# Mutating a nanobody against thioredoxin domain-containing protein 12

The target was thioredoxin domain-containing protein 12 from lice (Phthiraptera).

Target sequence, possibly a single domain of the protein: MGKIESKEKIYWVNDIEKAVLIAGFTKKPVFLMILKSLCPTCKTLEPEYLQDKDFRILSKFFVMARSVDQKSVEELYAVDGHYVPRILFLDSSGKPMEEFYNSTAKKPEAKYFYPQAEEVVGSMRNVLYHFYSTTKNEE

Starting nanobody, numbered sequentially along the chain: QVQLVESGGGLVQPRGSLRLSCAASGFTLRNFIVSWYRQAPGKEREMVSTIIVDVGLTNYSDSVKGRFTISRDNAKNTVYLHMNSLKPEDTAVYYCNARDRRLDPWGQGTQVTVSS

Computed backbone of the complex, before any changes:
Amino acid sequence: MGKIESKEKIYWVNDIEKAVLIAGFTKKPVFLMILKSLCPTCKTLEPEYLQDKDFRILSKFFVMARSVDQKSVEELYAVDGHYVPRILFLDSSGKPMEEFYNSTAKKPEAKYFYPQAEEVVGSMRNVLYHFYSTTKNEE
Amino acid sequence: QVQLVESGGGLVQPRGSLRLSCAASGFTLRNFIVSWYRQAPGKEREMVSTIIVDVGLTNYSDSVKGRFTISRDNAKNTVYLHMNSLKPEDTAVYYCNARDRRLDPWGQGTQVTVSS
Repeated sequence: MGKIESKEKIYWVNDIEKAVLIAGFTKKPVFLMILKSLCPTCKTLEPEYLQDKDFRILSKFFVMARSVDQKSVEELYAVDGHYVPRILFLDSSGKPMEEFYNSTAKKPEAKYFYPQAEEVVGSMRNVLYHFYSTTKNEE
Repeated sequence: QVQLVESGGGLVQPRGSLRLSCAASGFTLRNFIVSWYRQAPGKEREMVSTIIVDVGLTNYSDSVKGRFTISRDNAKNTVYLHMNSLKPEDTAVYYCNARDRRLDPWGQGTQVTVSS
């Protein structure tokens, strides 16, 4: 069995208000990646996240939101600072789920920085586990 | 001895149904992401459906949505693909894959043939 390539694309929503509306209608959490266009670390890490097979599979269960050079988003989601890249998770109403951060972060003031795709995947799985537990009670 | 074994393939008439099974041995599927893929002769392999086993969340490709259902039976350490309303274009070898951070086993494949 050779390498298996997924053909599915990640659909990025660049407007956070639109992403939150979609999340509300679809009852999905939001994956929010905050970037700047002149950010060497962003240019290194974003492709590594996107190439990860688990990341691509898990992304189907989120509304995938991407912010580049959007000051309003940077300020609104400055939970622990203004550094980039930052990855945050929002519930289906758009409220930050601040407890889902990089648990292996070396700097306490940069909890939402993910140097490796594996760490992002770990947080994505934890968010989905929480989300499933929440929706289970609706039945 | 990590192993996945697919079963349940066969020949079926159009609009018929089949259930494929993906049984794991040597490890427990509970913490895995399990995906079904298929490959028709001369075509690239394509993802069909995925389940995050521990949480029960599922996803489907557009070509099978509404016709196929992926499910799990944790007691049997098995994931199923329930295929309904089958069409000739569903003819392929179906493979299951289970992934976690360390393991990425694949099954041997099971042939599904829908007569034209």

All structures and effects described here were predicted by computation and judged at the binding interface, not measured.

## 1. R99H

R99H was a probable wash for binding, so the starting design remained the running best. Arg99, in the binder's CDR3 loop, had formed a salt bridge with target Asp54 while lying against the similarly charged target Lys53. Histidine rested against both and hydrogen-bonded to Asp54.

Elsewhere, binder Asn97 gained a hydrogen bond to target Lys53, binder Arg72 came near the positive target Lys136, and binder Glu44 stopped packing against target Lys7. Giving up an attraction and a repulsion together may have evened out.

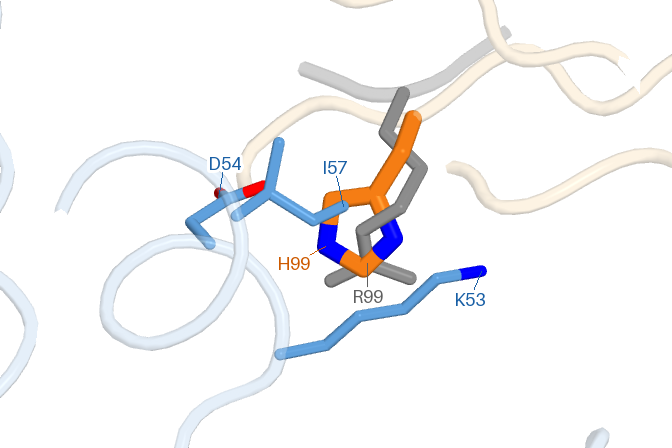
R99H beside target Lys53, Asp54 and Ile57, with the old side chain in gray, the new one in orange and target residues in blue. Only one of the repeated predictions is pictured each time, with dashes for its possible hydrogen bonds; some don't hold up in repeat predictions, and the text doesn't count them.

## 2. R99Q

Following R99Q, the binder was predicted to hold the target far less tightly. No reliable binding arrangement emerged, leaving no new contacts to inspect. Glutamine is polar but cannot form arginine's salt bridge with target Asp54. Since histidine had been tolerated, lost charge was probably not the whole explanation, and side-chain shape may have mattered too.

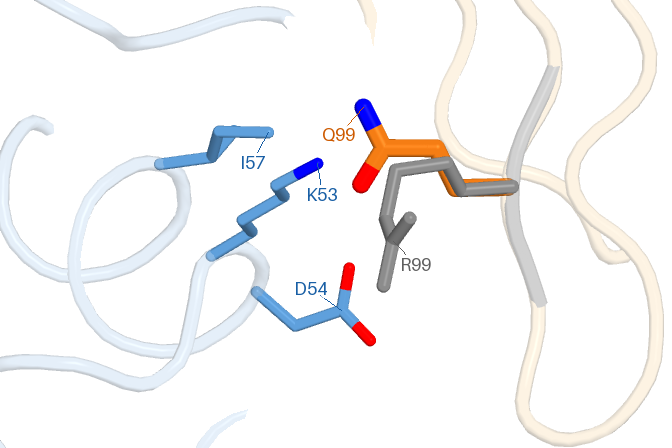
R99Q laid onto the earlier design's pose, with target Lys53, Asp54 and Ile57.

## 3. I33M+T50S+R99Q

For binding the target, I33M+T50S+R99Q presumably made the nanobody far inferior to the running best. Binder Ile33 in CDR1 had sat against target Ile57 and Leu58, while binder Thr50 in CDR2 had grazed Ile57. This mutant could not be placed on the target with confidence either. R99Q had done that much alone, so the result said little about the other two mutations, except that they did not rescue it.

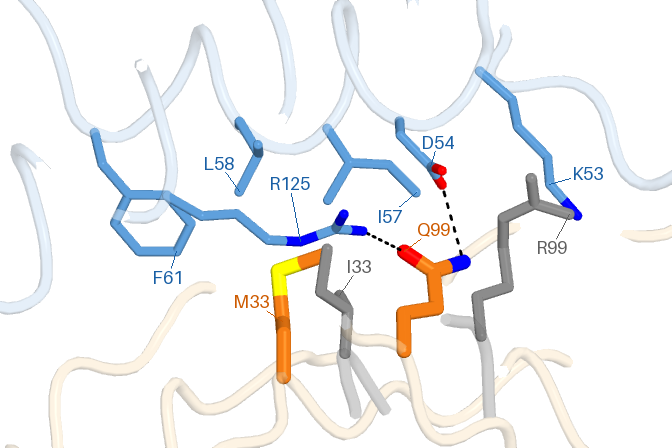
R99Q and I33M with target Lys53, Asp54, Ile57, Leu58, Phe61 and Arg125.

## 4. F32V+I52G+G56L

Carrying F32V+I52G+G56L, the binder was expected to engage the target much less readily. Its position in the complex became uncertain. Of the three original binder residues, only Ile52 in CDR2 had made consistent contact, against the hydrophobic target Leu58 and Phe61.

Glycine removed that side chain, a plausible cause of the loss. However, putting leucine in place of the flexible Gly56 could have strained CDR2, and a contribution from F32V in CDR1 could not be excluded.

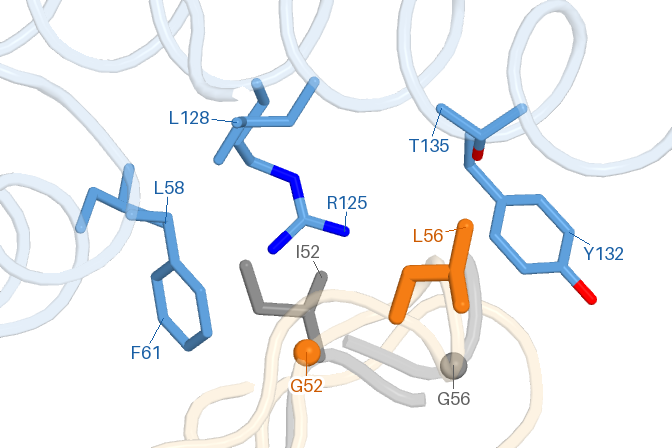
I52G and G56L laid onto the earlier design's pose, with target Leu58, Phe61, Arg125, Leu128, Tyr132 and Thr135.

## 5. D100T

D100T was a probable improvement and became the running best. Binder Asp100 in CDR3 had only skimmed target Asp54, and threonine did the same. Farther away, the binder's framework Glu44 lost its packing and salt bridge with target Lys7. Removing a negative charge near target Asp54 may have helped, but the contacts offered no clear explanation.

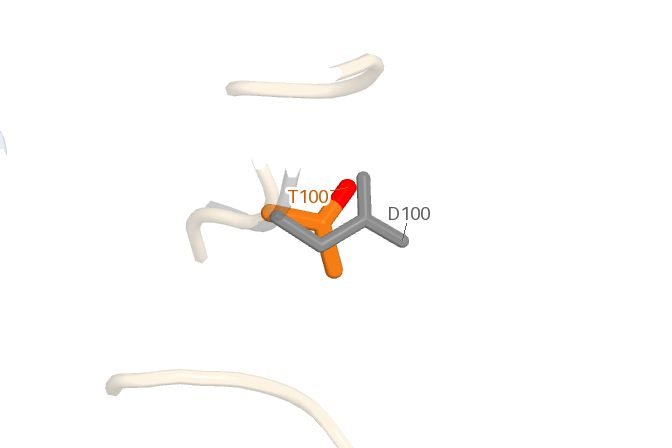
D100T, with no target residue near enough to be drawn.

## 6. D54N

Following D54N, the binder was predicted to grip the target more tightly, and the mutation joined D100T in the running best. The binder's own Asp54, in CDR2, had formed a salt bridge with target Arg125. Asparagine, similar in size but neutral, only brushed target Arg125 and Tyr129.

Losing a salt bridge does not explain a gain. One possibility is that stripping water from the charged aspartate had cost more than the pairing repaid.

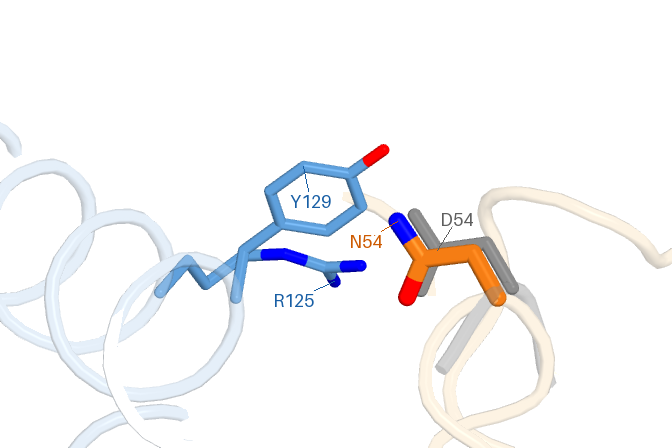
Binder mutation D54N beside target Arg125 and Tyr129.

## 7. I33L

In terms of binding, I33L presumably left the nanobody on par with the running best, and it was not adopted. Binder Ile33 had been lying against target Leu58 and Arg125, whereas leucine met target Asp54, Ile57 and Leu58. Binder Met47 also gained packing against target Glu8, as did binder Thr50 against target Ile57. Moving the branch point of an equally sized hydrophobic side chain seemed to rearrange the fit without improving it.

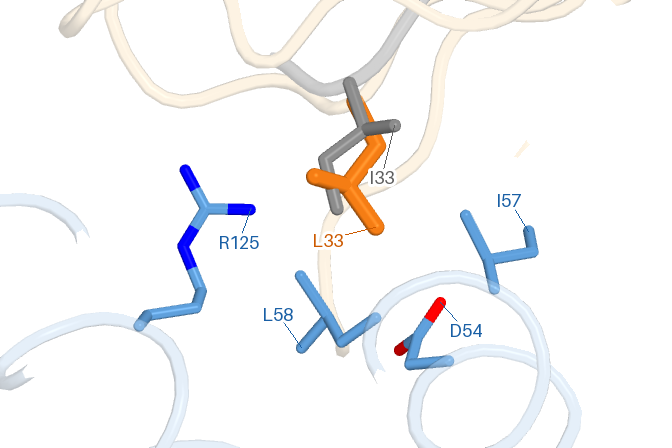
I33L among target Asp54, Ile57, Leu58 and Arg125.

## 8. R99V

With R99V, the nanobody was expected to bind far less readily. The prediction gave no trustworthy placement on the target. Valine is short, branched and nonpolar, so its side chain could offer target Asp54 neither arginine's salt bridge nor histidine's hydrogen bond. That suggested binder position 99 needed a well-placed polar group.

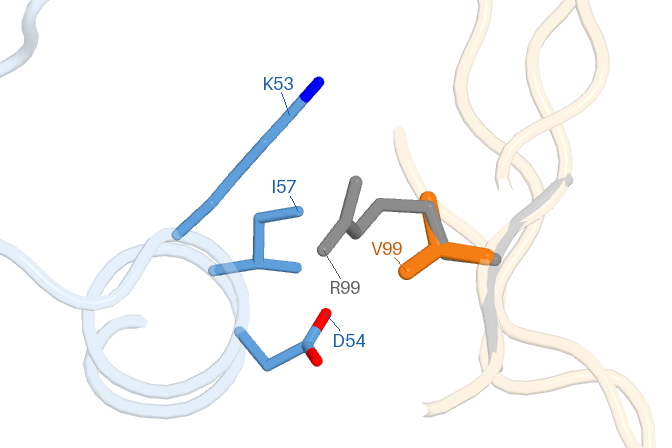
R99V laid onto the earlier design's pose, with target Lys53, Asp54 and Ile57.

## 9. F32A+I33L+R99S

F32A+I33L+R99S was a probable improvement, and all three mutations were carried forward. Binder Ser99 gave up arginine's salt bridge with target Asp54, along with its uneasy closeness to target Lys53. It instead hydrogen-bonded to target Asp54 and Arg125, with a backbone hydrogen bond to Arg125 as well. Binder Leu33 again met target Asp54, Ile57 and Leu58, and Ala32 grazed target Arg125 where Phe32 had made no lasting contact.

New packing joined binder Arg45 to target Met1, binder Thr50 to target Ile57, and binder Ile52 to target Leu58. Binder Arg101 lost its salt bridges to target Asp52 and Asp54. Serine's hydrogen bonds were an appealing explanation, especially as I33L alone had changed little, but no single mutation could be credited.

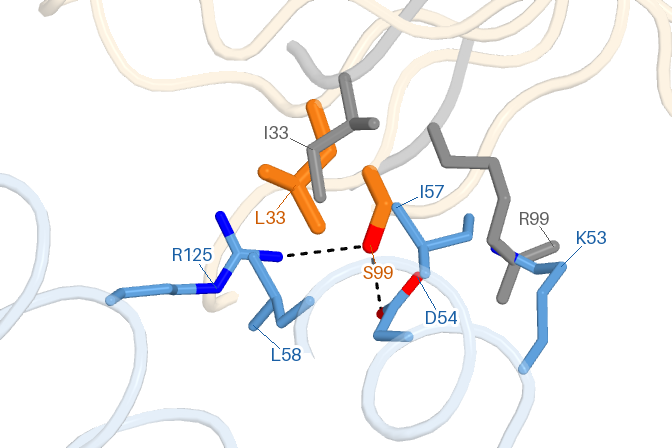
R99S and I33L with target Lys53, Asp54, Ile57, Leu58 and Arg125.

## 10. S35R

Following S35R, modelled binding was far weaker than for the running best. Binder Ser35 in CDR1 had lightly touched target Ile57. Arginine reached target Asp54 to make a salt bridge, but also pressed its positive charge against target Lys53.

Binder Asn97 lost its hydrogen bond to that lysine, and binder Arg45 came away from target Met1. Although binder Asp104 no longer sat near the negative target Asp54, the added bulk and charge apparently disturbed more than they supplied.

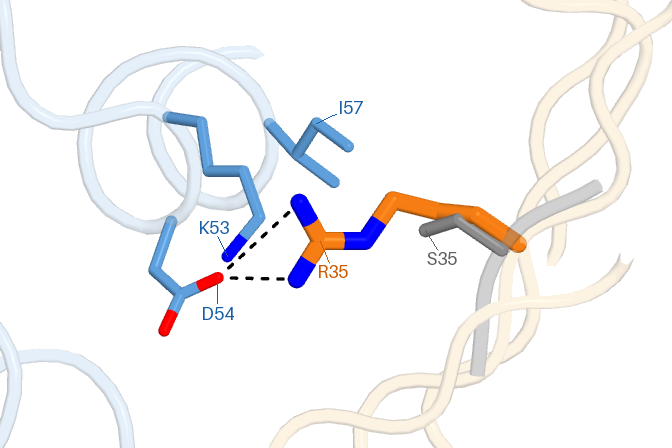
S35R beside target Lys53, Asp54 and Ile57.

## 11. S99D

As a binder, the S99D mutant was presumably far inferior to the running best. Aspartate kept the backbone hydrogen bond to target Arg125 and made salt bridges with target Lys53 and Arg125. However, it also pushed a negative charge against target Asp54, which serine had hydrogen-bonded. That repulsion probably outweighed the new attractions, even though binder Asp104 was no longer close to the same target aspartate.

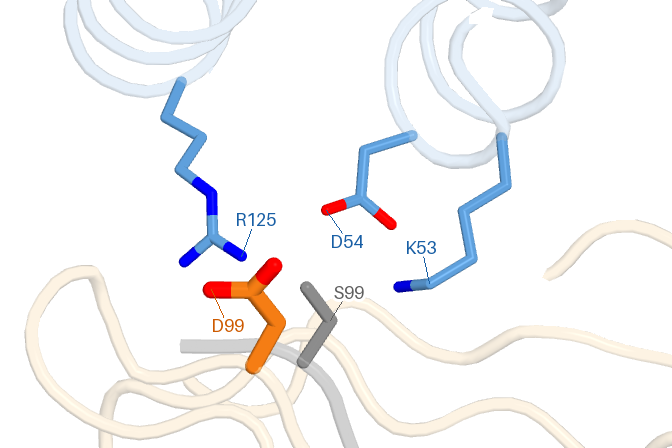
S99D among target Lys53, Asp54 and Arg125.

## 12. N31S+L57Y+R101Y

Bearing N31S+L57Y+R101Y, the nanobody was predicted to bind much less readily. Locally, little changed. Binder Ser31 in CDR1 skimmed target Arg125 as asparagine had, and Tyr57 in CDR2 kept leucine's contacts with target Phe61 and Tyr132. In CDR3, Tyr101 preserved the hydrogen bond to target Asn126 and added packing against Arg125.

Nearby, binder Ile52 traded target Leu58 for Leu128, and binder Leu33 lost its packing with target Asp54. This rearrangement may have been costly, but the mutant did not show which mutation caused it.

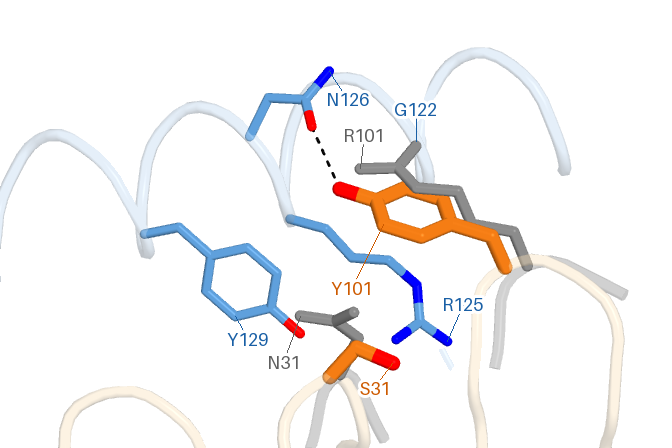
R101Y and N31S with target Gly122, Arg125, Asn126 and Tyr129.

## 13. S99P+T100V+D104E

S99P+T100V+D104E was a probable impairment, and a large one. With these CDR3 mutations, the binder docked differently. Pro99 leaned on target Arg125 without serine's hydrogen bonds, and Val100 lost threonine's faint contact with that arginine. Binder Glu104 formed a salt bridge with target Arg125, whereas Asp104 had paired with target Lys53.

Proline lacks both a hydroxyl and a backbone NH, making it a reasonable suspect, though any of the three could have contributed.

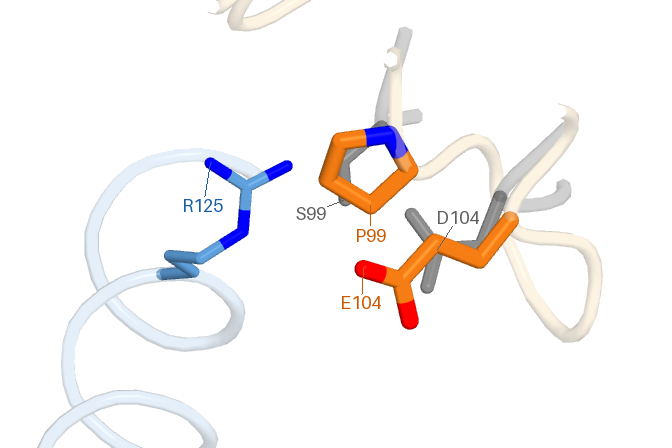
S99P and D104E near target Arg125, with the old binder laid onto the new pose.

## 14. L57Y

Following L57Y alone, the binder was expected to hold the target far less tightly. Binder Leu57 had nestled against target Phe61 and Tyr132, but tyrosine kept only Tyr132. Binder Met47 gained contact with target Glu8. As in mutant 12, binder Ile52 switched from target Leu58 to Leu128, and binder Leu33 came off target Asp54.

The larger, rigid ring seemed to unsettle the neighboring packing. L57Y could thus have accounted for the result of mutant 12, leaving the effects of N31S and R101Y unresolved.

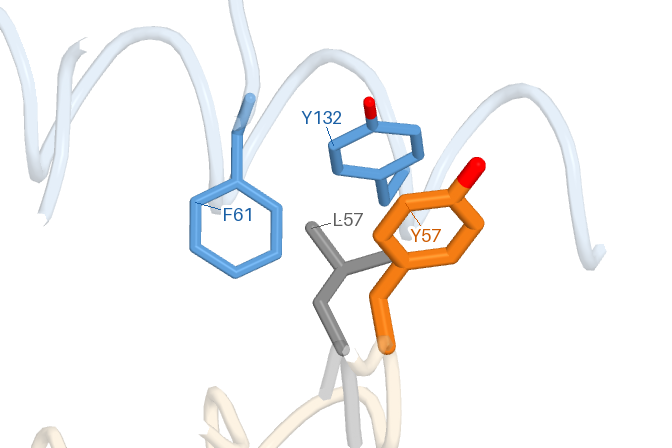
L57Y beside target Phe61 and Tyr132.

## 15. S99N

For target binding, S99N presumably put the nanobody far behind the running best. The binder adopted a different orientation, in which Asn99 rested against target Arg125 and serine's hydrogen bonds to target Asp54 and Arg125 were gone. Asparagine, like glutamine earlier, was chemically capable of hydrogen bonding. The likely lesson was that a polar group here also needed suitable reach and direction.

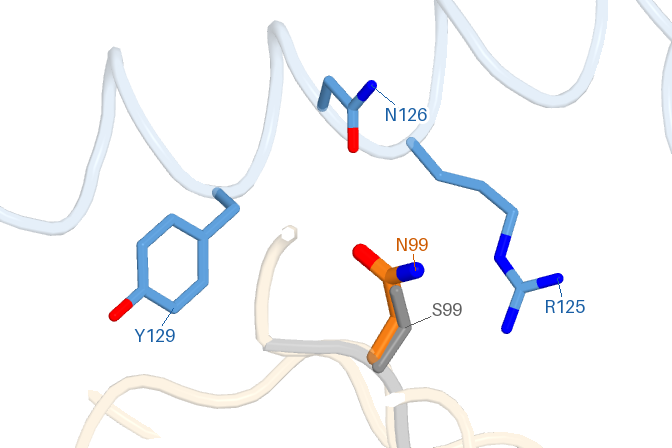
S99N with target Arg125, Asn126 and Tyr129, the old binder laid onto the new pose.

## 16. D104G

With D104G, the binder was predicted to engage the target far less readily. Binder Asp104 had made a salt bridge with target Lys53 despite lying near the negative target Asp54. Glycine made no consistent contact, and the binder shifted.

Also lost were binder Ser99's backbone hydrogen bond to target Arg125, binder Arg101's hydrogen bond to target Asn126, and binder Arg45's packing against target Met1. The aspartate may have anchored CDR3, and glycine's flexibility may have loosened the loop further.

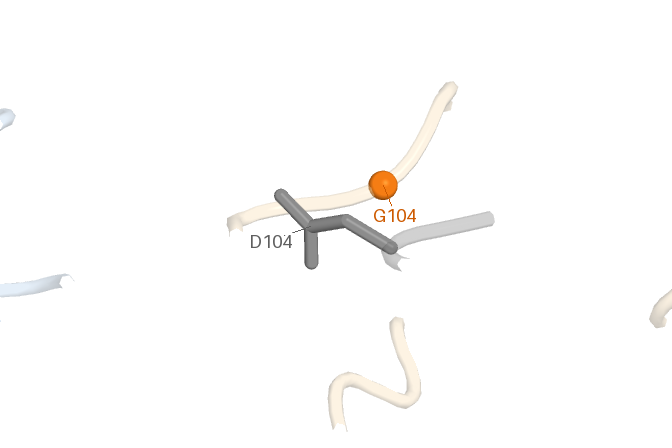
D104G with the old binder laid onto the new pose and no target residue near enough to be drawn.

## 17. N97D

N97D was a probable wash, so the running best kept asparagine. Binder Asn97 in CDR3 had hydrogen-bonded to target Lys53. Aspartate turned that into a salt bridge but brought a negative charge near target Asp54, and the attraction and repulsion plausibly cancelled.

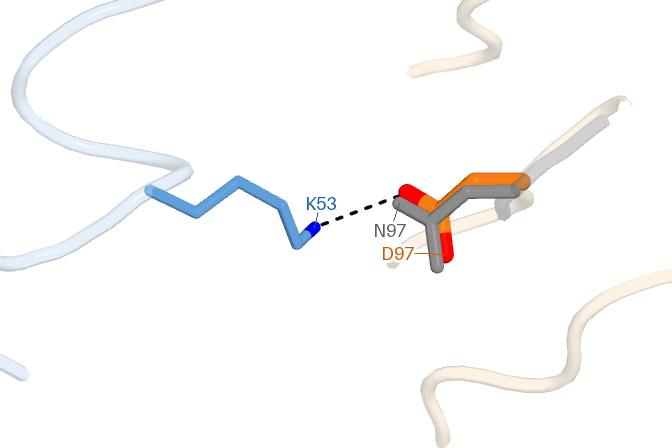
N97D beside target Lys53.

## The overall best design

Mutant 9 was the overall best, carrying F32A+I33L+D54N+R99S+D100T relative to the start. It was predicted to bind far better than the starting nanobody, and its interface was modelled with confidence.

Final sequence: QVQLVESGGGLVQPRGSLRLSCAASGFTLRNALVSWYRQAPGKEREMVSTIIVNVGLTNYSDSVKGRFTISRDNAKNTVYLHMNSLKPEDTAVYYCNASTRRLDPWGQGTQVTVSS

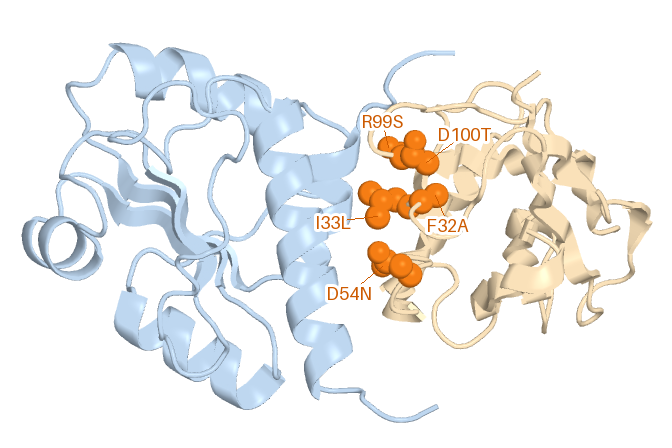
The whole final complex, with the target in pale blue, the binder in pale orange and side chains that differ from the start as orange spheres.

## What this target wants from a binder

The predictions favored medium-sized aliphatic side chains against the helical surface formed by target Ile57, Leu58, Phe61, Tyr129 and Tyr132. Binder Leu33, Ile52, Val55 and Leu57 supplied them, with further packing from Thr50 and Asn59. Position 33 accepted either isoleucine or leucine. Binder framework residues Tyr37, Arg45 and Trp106 together covered target Met1 and Ile4, though they were never mutated.

Around target Lys53, Asp54 and Arg125, where opposite charges lie close together, the predictions favored precisely placed polar groups. Binder Ser99 hydrogen-bonded to Asp54 and Arg125, binder Asp104 and Asn97 engaged Lys53, and binder Arg101 reached target Asn126. Aspartate served about as well as asparagine at 97, while neutral asparagine at binder position 54 and threonine at 100 each did better than aspartate.

The predictions disfavored tyrosine at binder position 57, arginine at 35, glycine at 104, and glutamine, valine, aspartate or asparagine at 99. Glycine at 52 and proline at 99 were suspect, but were tried only alongside other mutations. Adding a salt bridge was not enough to improve predicted binding, probably because a charge that attracted one residue on this surface tended to repel its neighbor.